Engineer: The target is Polymerase beta nucleotidyltransferase domain-containing protein.

Target sequence: MAIDLGGGSSQYLQEELERISGIIIKNCRPEKIILFGSLAGGRAKEYSDLDLVVVMKTDMRFMDRLLFLARLTKPQVGVDFLVYTPEEFRQMMEDGNLFLKEEVVKKGVVLYDSGAAGIHGLA

Starting minibinder: SLMEKLLDLMERFMELMMTNQEGAEEEFDDLFDELEEFMEEFNDTSNDDDDSSDDQELVRILYRTLRKLIKIWKKLLRRKKEERKQ

This is the structural model for those sequences.
């Protein structure tokens, strides 16, 4: 899913976002990747960071998840990774977690959703 | 060690984001202050030292991520308070 950020600097960030997302999808098989923060709100700046929530199965501790994705993707821009397991994500949504609901789901842009990709239109 | 301090900050941040919604702004302020103290110590001890390889790069990546996320959370809490008053 493309993000309309406008301007030339946002195109560089969009290309990096697509590169990083592709690597994560291929290597980690996430359930969701969601862009949030300033880029999701359309306020991209020349030095804007990518703020990503990745929902994927993992036994890693929280910090190890962030380090793993940083090493895997080798970002060329500032990237903030928040990795939740599907169970954590579901529990936070059920609990009405303010950050997840207001900044990630409500304002964010879903870049990848394996449920949507796995649910064929012909099924 | 410095890595252990960073790990602790990250875990506390995660717990706050997952469980504590009310009054969390003060705890995020505490985390931010501790993170800034951590980074000052890291810069003082790791500047131009040997073994600056992957560990130092990882620390900087984690610092940037955590610092940004704390700021985002604080803005969220401030914005929600303003929206409820409006």
């Amino acid at each position: 899913m493309a993000i309309d950020l406008g301007g030339g600097s946002s195109q560089y960030l969009q290309e990096e976002l697509e590169r990083i997302s592709g690597i994560i999808i291929k290597n980690c098989r996430p359930e969701k990747i969601i862009l949030f923060g300033s880029l999701a709100g359309g306020r991209a700046k020349e030095y804007s960071d990518l703020d990503l929530v990745v929902v994927m199965k993992t036994d890693m501790r929280f910090m190890d998840r962030l380090l793993f994705l940083a090493r895997l993707t080798k970002p060329q821009v500032g990237v903030d990774f928040l990795v939740y397991t599907p169970e954590e994500f579901r529990q936070m949504m059920e609990d009405g977690n303010l950050f997840l609901k207001e900044e990630v789901v409500k304002k964010g842009v879903v870049l990848y959703d394996s449920g949507a990709a796995g649910i064929h239109g012909l099924a | 060690s410095l890595m252990e301090k960073l790990l602790d900050l990250m875990e506390r941040f995660m717990e706050l984001m997952m469980t504590n919604q009310e009054g969390a702004e003060e705890e995020f302020d505490d985390l931010f202050d501790e993170l800034e103290e951590f980074m000052e110590e890291f810069n003082d001890t790791s500047n131009d030292d040997d073994d600056s390889s992957d560990d130092q790069e990882l620390v900087r990546i984690l610092y940037r991520t955590l610092r940004k996320l704390i700021k985002i959370w604080k803005k969220l809490l401030r914005r929600k308070k303003e929206e409820r008053k409006q």

Analyst: All structures and effects on binding here are computed, not measured.

Engineer: Is binding better after R64W/T65F/K68D, in the binder's third helix?

Analyst: No, it's predicted to be far worse, so the starting design remains the parent. Binder Lys68 forms salt bridges with target Asp49, Asp51 and Asp80, and Arg64 and Thr65 also meet Asp80. The mutant has no reliable pose, but putting an acid against that acidic cluster plausibly contributes.

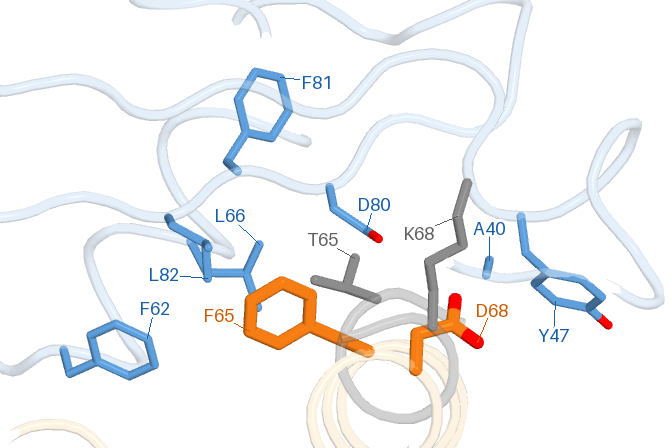
T65F/K68D near target Leu66 and Asp80, with old side chains gray, new ones orange and target residues blue. Dashes in these pictures mark polar contacts in a single prediction; the text goes by what most predictions agree on, which may be fewer bonds.

Engineer: Could I61L/L69Q/I72R, along the same helix, weaken the interaction?

Analyst: Unlikely; it should strengthen it, and this becomes the parent. Binder Ile72 lies against target Phe99, whereas Arg72 meets Phe36 and pairs with Asp51. Gln69 keeps the contact with target Leu82, and Leu61 only grazes Ala70, where isoleucine packed. The added charge pair may help, but no replacement is tested alone.

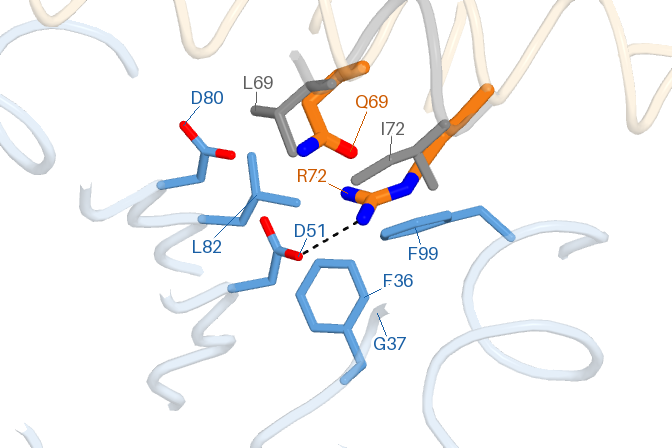
I72R/L69Q beside target Phe36, Asp51, Leu82 and Phe99.

Engineer: Would you keep or drop L7A, in the first helix?

Analyst: Keep it as the new parent; predicted binding improves. Leucine and alanine both touch target Met63, so the contacts don't explain the gain.

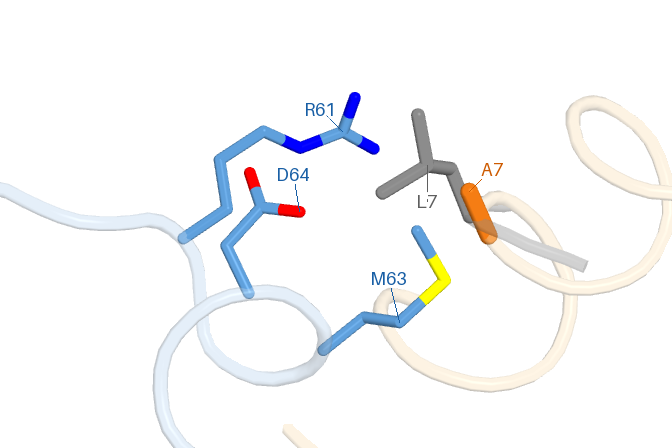
L7A beside target Met63.

Engineer: Is A7R/F13H/K68Y expected to keep, gain or lose binding?

Analyst: It's likely to lose a great deal. Binder Arg7 adds a salt bridge to target Asp64, but His13 largely gives up phenylalanine's packing on Phe62. Tyr68 meets target Tyr47 and hydrogen-bonds to Asp51, probably a poor exchange for lysine's salt bridges.

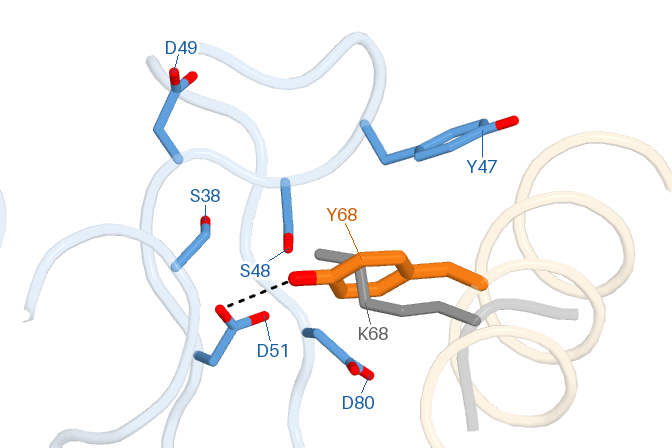
K68Y among target Tyr47, Asp49, Asp51 and Asp80.

Engineer: Could W73F/L76Y, further along the third helix, give a tighter hold?

Analyst: No, the modelled hold is looser. Binder Trp73 spans target Asn97, Leu98 and Phe99, while the smaller Phe73 reaches only Phe99. Tyr76 gains a hydrogen bond to the target's Leu98 backbone but loses leucine's contact with Phe99. Binder Asn20 also loses backbone hydrogen bonds, so the cost may be shared.

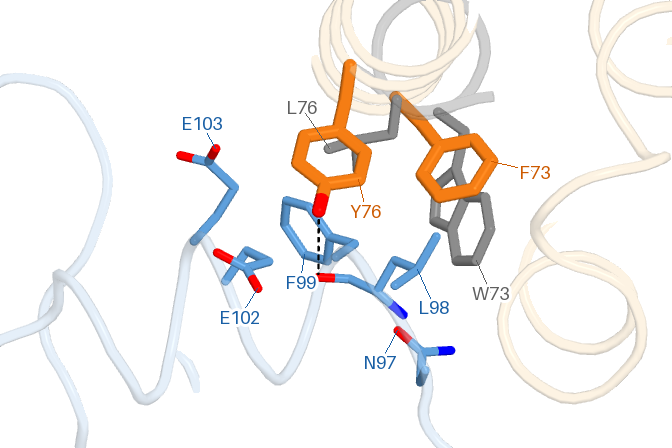
L76Y/W73F facing target Asn97, Leu98 and Phe99.

Engineer: Is binding better after F13W/K68F/L76Y?

Analyst: No, the prediction is much worse. Binder Trp13 still rests on target Phe62, but Tyr76 keeps only Leu98, and Phe68 sits against Asp51 and Asp80 with no charge to offer. Losing Lys68 again accompanies a large drop, though other replacements cloud the blame.

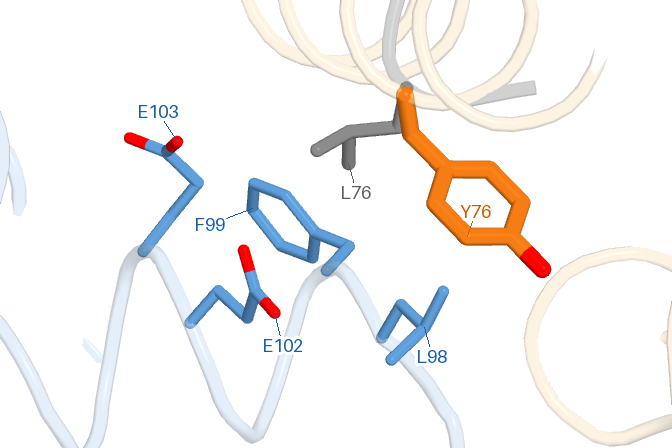
L76Y near target Leu98, Phe99 and Glu103.

Engineer: Could L76V alone weaken the interaction?

Analyst: Yes, it likely does. Binder Leu76 touches target Leu98, Phe99 and Glu103, and valine loses Phe99. It seems too short to cover this hydrophobic patch.

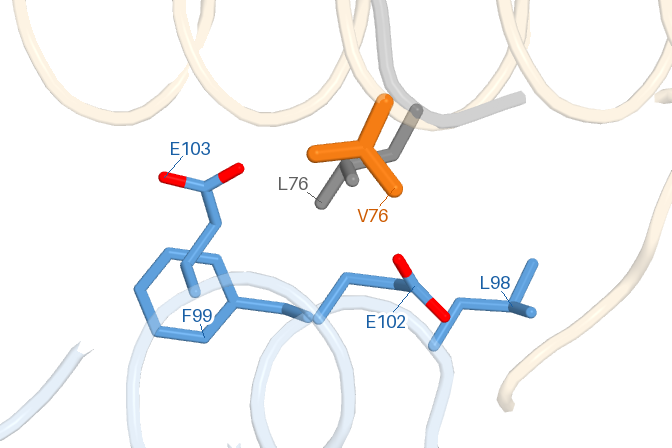
L76V facing target Leu98, Phe99 and Glu103.

Engineer: Would you keep or drop E11Q/L62A/L76F?

Analyst: Either way; predicted binding hardly shifts, so the parent stays. In the first helix, Gln11 gives up glutamate's salt bridge to target Arg61. In the third, Ala62 keeps target Met63 but loses Leu66 and Leu67. Phe76 preserves leucine's partners, including Phe99, which may explain why it is tolerated.

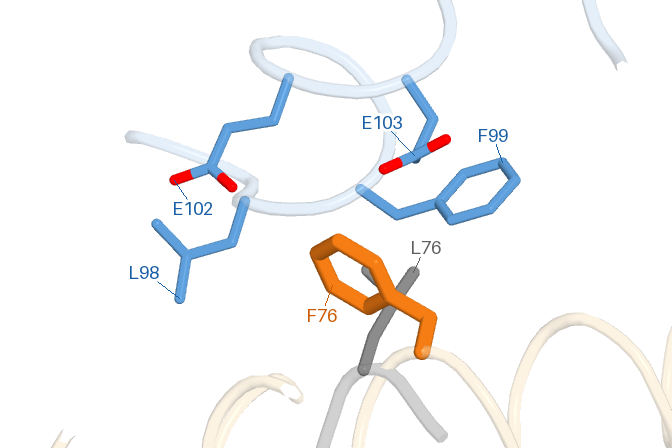
L76F against target Leu98, Phe99 and Glu103.

Engineer: What should M18A, in the first helix, do to binding?

Analyst: Binding is likely to fall. Binder Met18 stretches across target Glu88 and Met92, while alanine touches only Met92. The longer side chain apparently buries useful surface.

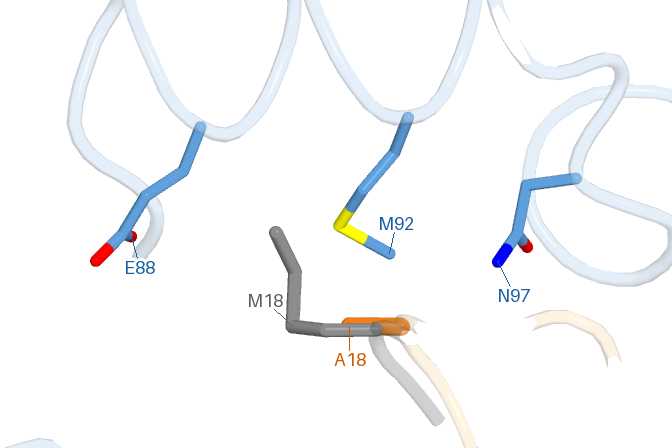
M18A near target Glu88 and Met92.

Engineer: Could E11Q/R64W/W73H tighten the hold?

Analyst: No, the computed hold stays similar, and the parent is unchanged. Binder Gln11 loses target Arg61, Trp64 abandons arginine's salt bridges to Asp49 and Asp80, and His73 retains only Phe99. The contacts don't explain why those losses cost so little.

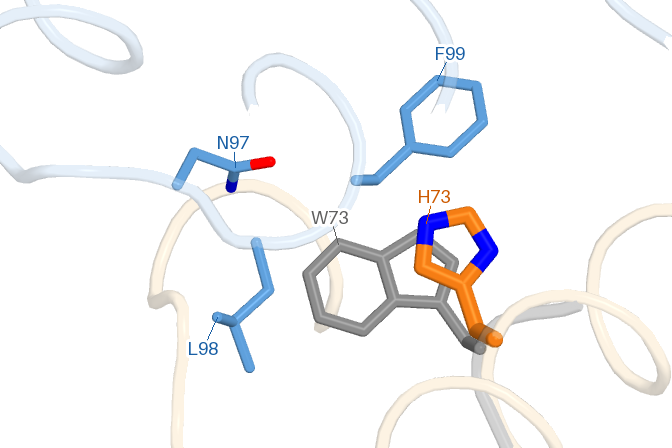
W73H beside target Asn97, Leu98 and Phe99.

Engineer: Is binding better after E11I/L62F?

Analyst: No, it's predicted to be worse. Binder Ile11 loses the Arg61 salt bridge, while Phe62 meets the same target residues as leucine: Met63, Leu66 and Leu67. Mutants with Gln11 tolerate losing that bridge, so the ring's bulk may matter, especially as binder Met17 and Asn20 also lose contacts. Neither replacement is isolated, though.

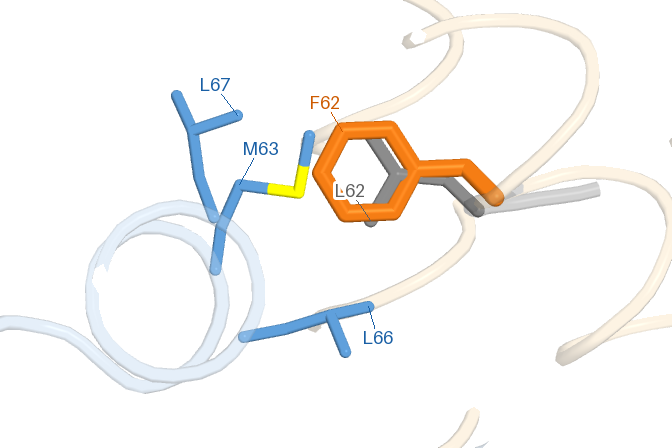
L62F against target Met63, Leu66 and Leu67.

Engineer: Could N20H, in the loop after the first helix, weaken the interaction?

Analyst: Unlikely; it should stay similar, so the parent stands. Binder Asn20 hydrogen-bonds to the backbone of target Asp95, Gly96 and Leu98, whereas histidine makes no lasting contact. Binder Gln21 picks up the Leu98 backbone, perhaps compensating.

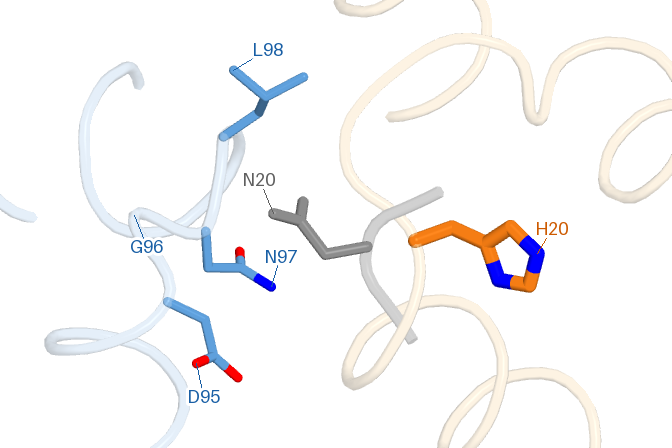
N20H near target Asp95, Gly96, Asn97 and Leu98.

Engineer: Would you keep or drop L76W/R79Q?

Analyst: Drop it; predicted binding suffers. Binder Trp76 keeps leucine's partners and adds a hydrogen bond to target Glu103, but Gln79 loses arginine's salt bridge to that residue. Binder Trp73 also slips off target Asn97 and Leu98. Either the bulk or the lost charge could be responsible.

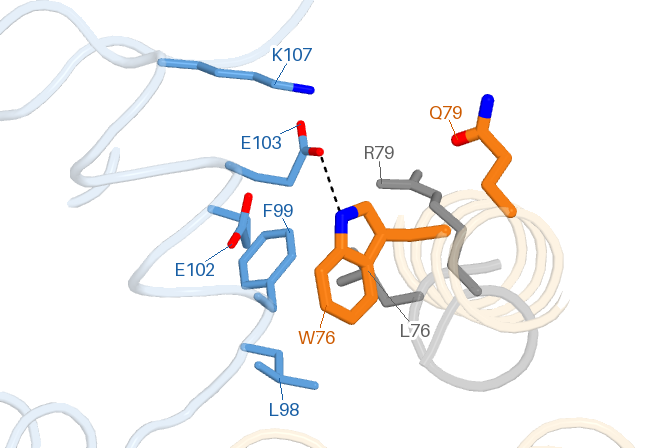
L76W/R79Q near target Leu98, Phe99, Glu102 and Glu103.

Engineer: Should M10F/T65V, in the first and third helices, keep, gain or lose binding?

Analyst: It's likely to gain, and it becomes the parent. Binder Phe10 retains methionine's contacts with target Phe62 and Met63 and also reaches Leu66. Val65 gives up threonine's hydrogen bond to target Asp80 but still packs against it and Leu66. Together they plausibly give Leu66 a better nonpolar cover.

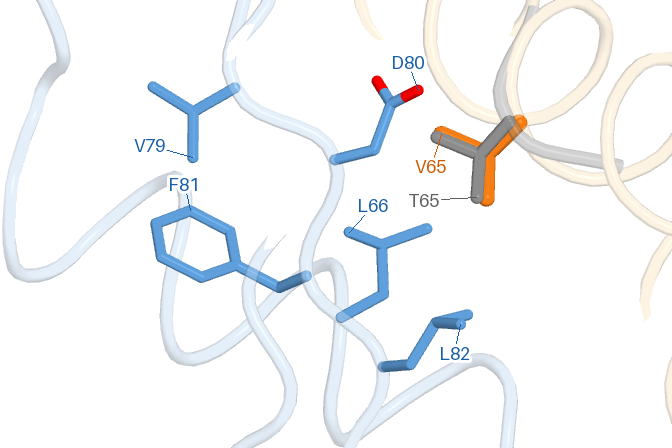
T65V beside target Leu66 and Asp80.

Engineer: Could L6A/M17S/L58H give a tighter hold?

Analyst: No, the modelled hold is about the same, so these aren't carried forward. Binder Ala6 only brushes target Met63, where leucine packed, and His58 keeps Leu67. Ser17 loses methionine's packing on target Tyr84 and Met92, but its backbone still hydrogen-bonds to Asn97, which may soften the loss.

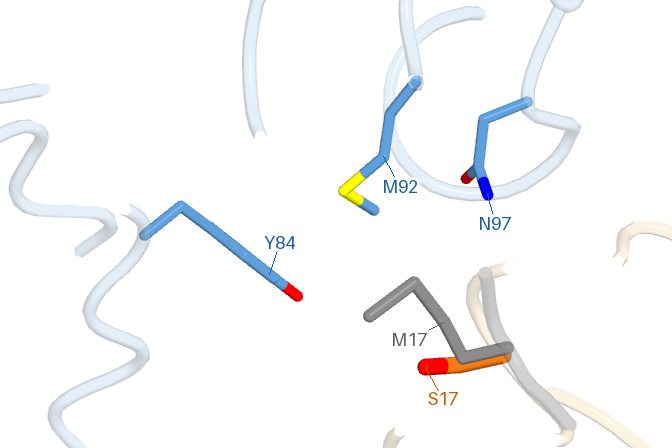
M17S near target Tyr84, Met92 and Asn97.

Engineer: Is binding better after E11D?

Analyst: Not better; the prediction is essentially unchanged. In this parent, binder Glu11 hydrogen-bonds to the backbone of target Phe62, while the shorter aspartate pairs with Arg61 instead. One polar contact seems to substitute for another.

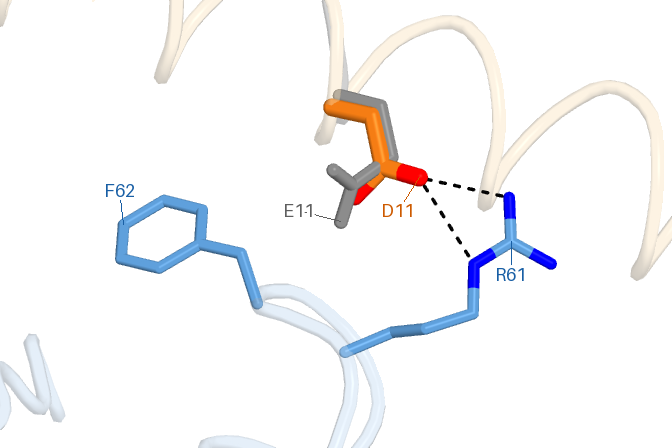
E11D beside target Arg61 and Phe62.

Engineer: Which design is best overall?

Analyst: The one carrying L7A/M10F/I61L/T65V/L69Q/I72R. It is predicted to bind far better than the start, with a confidently modelled interface.

Its sequence: SLMEKLADLFERFMELMMTNQEGAEEEFDDLFDELEEFMEEFNDTSNDDDDSSDDQELVRLLYRVLRKQIKRWKKLLRRKKEERKQ

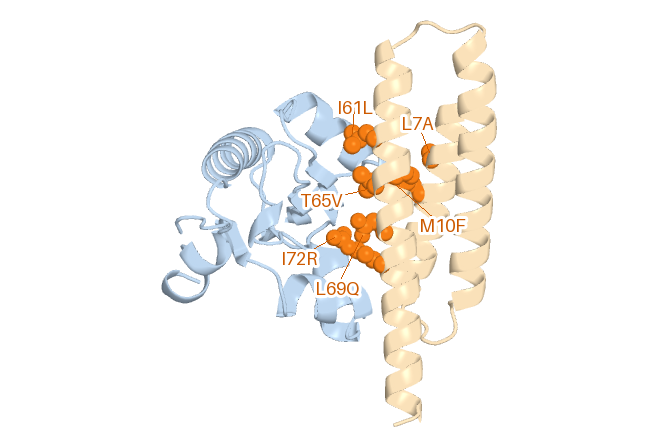
The final complex, with the target pale blue, the binder pale orange and side chains that differ from the start as orange spheres.

Engineer: What does this target want from a binder?

Analyst: The predictions favor positive charge facing the target's acidic cluster, with binder Lys68 at Asp51 and Asp80, and Arg72 at Asp51. They also favor nonpolar cover for target Phe62, Met63 and Leu66, supplied by binder Ala7, Phe10, Phe13, Leu62 and Val65. Binder Met18 needs its reach, and position 76 suits leucine, or perhaps phenylalanine, against target Leu98 and Phe99, with Trp73 alongside and Arg79 pairing with Glu103.

They disfavor shortening binder Met18 or Leu76, the clearest single losses. Acidic or aromatic residues at 68, tyrosine or tryptophan at 76, and phenylalanine at 62 also look risky, though that evidence comes only from combined replacements. Binder positions 11, 17 and 20 appear more forgiving.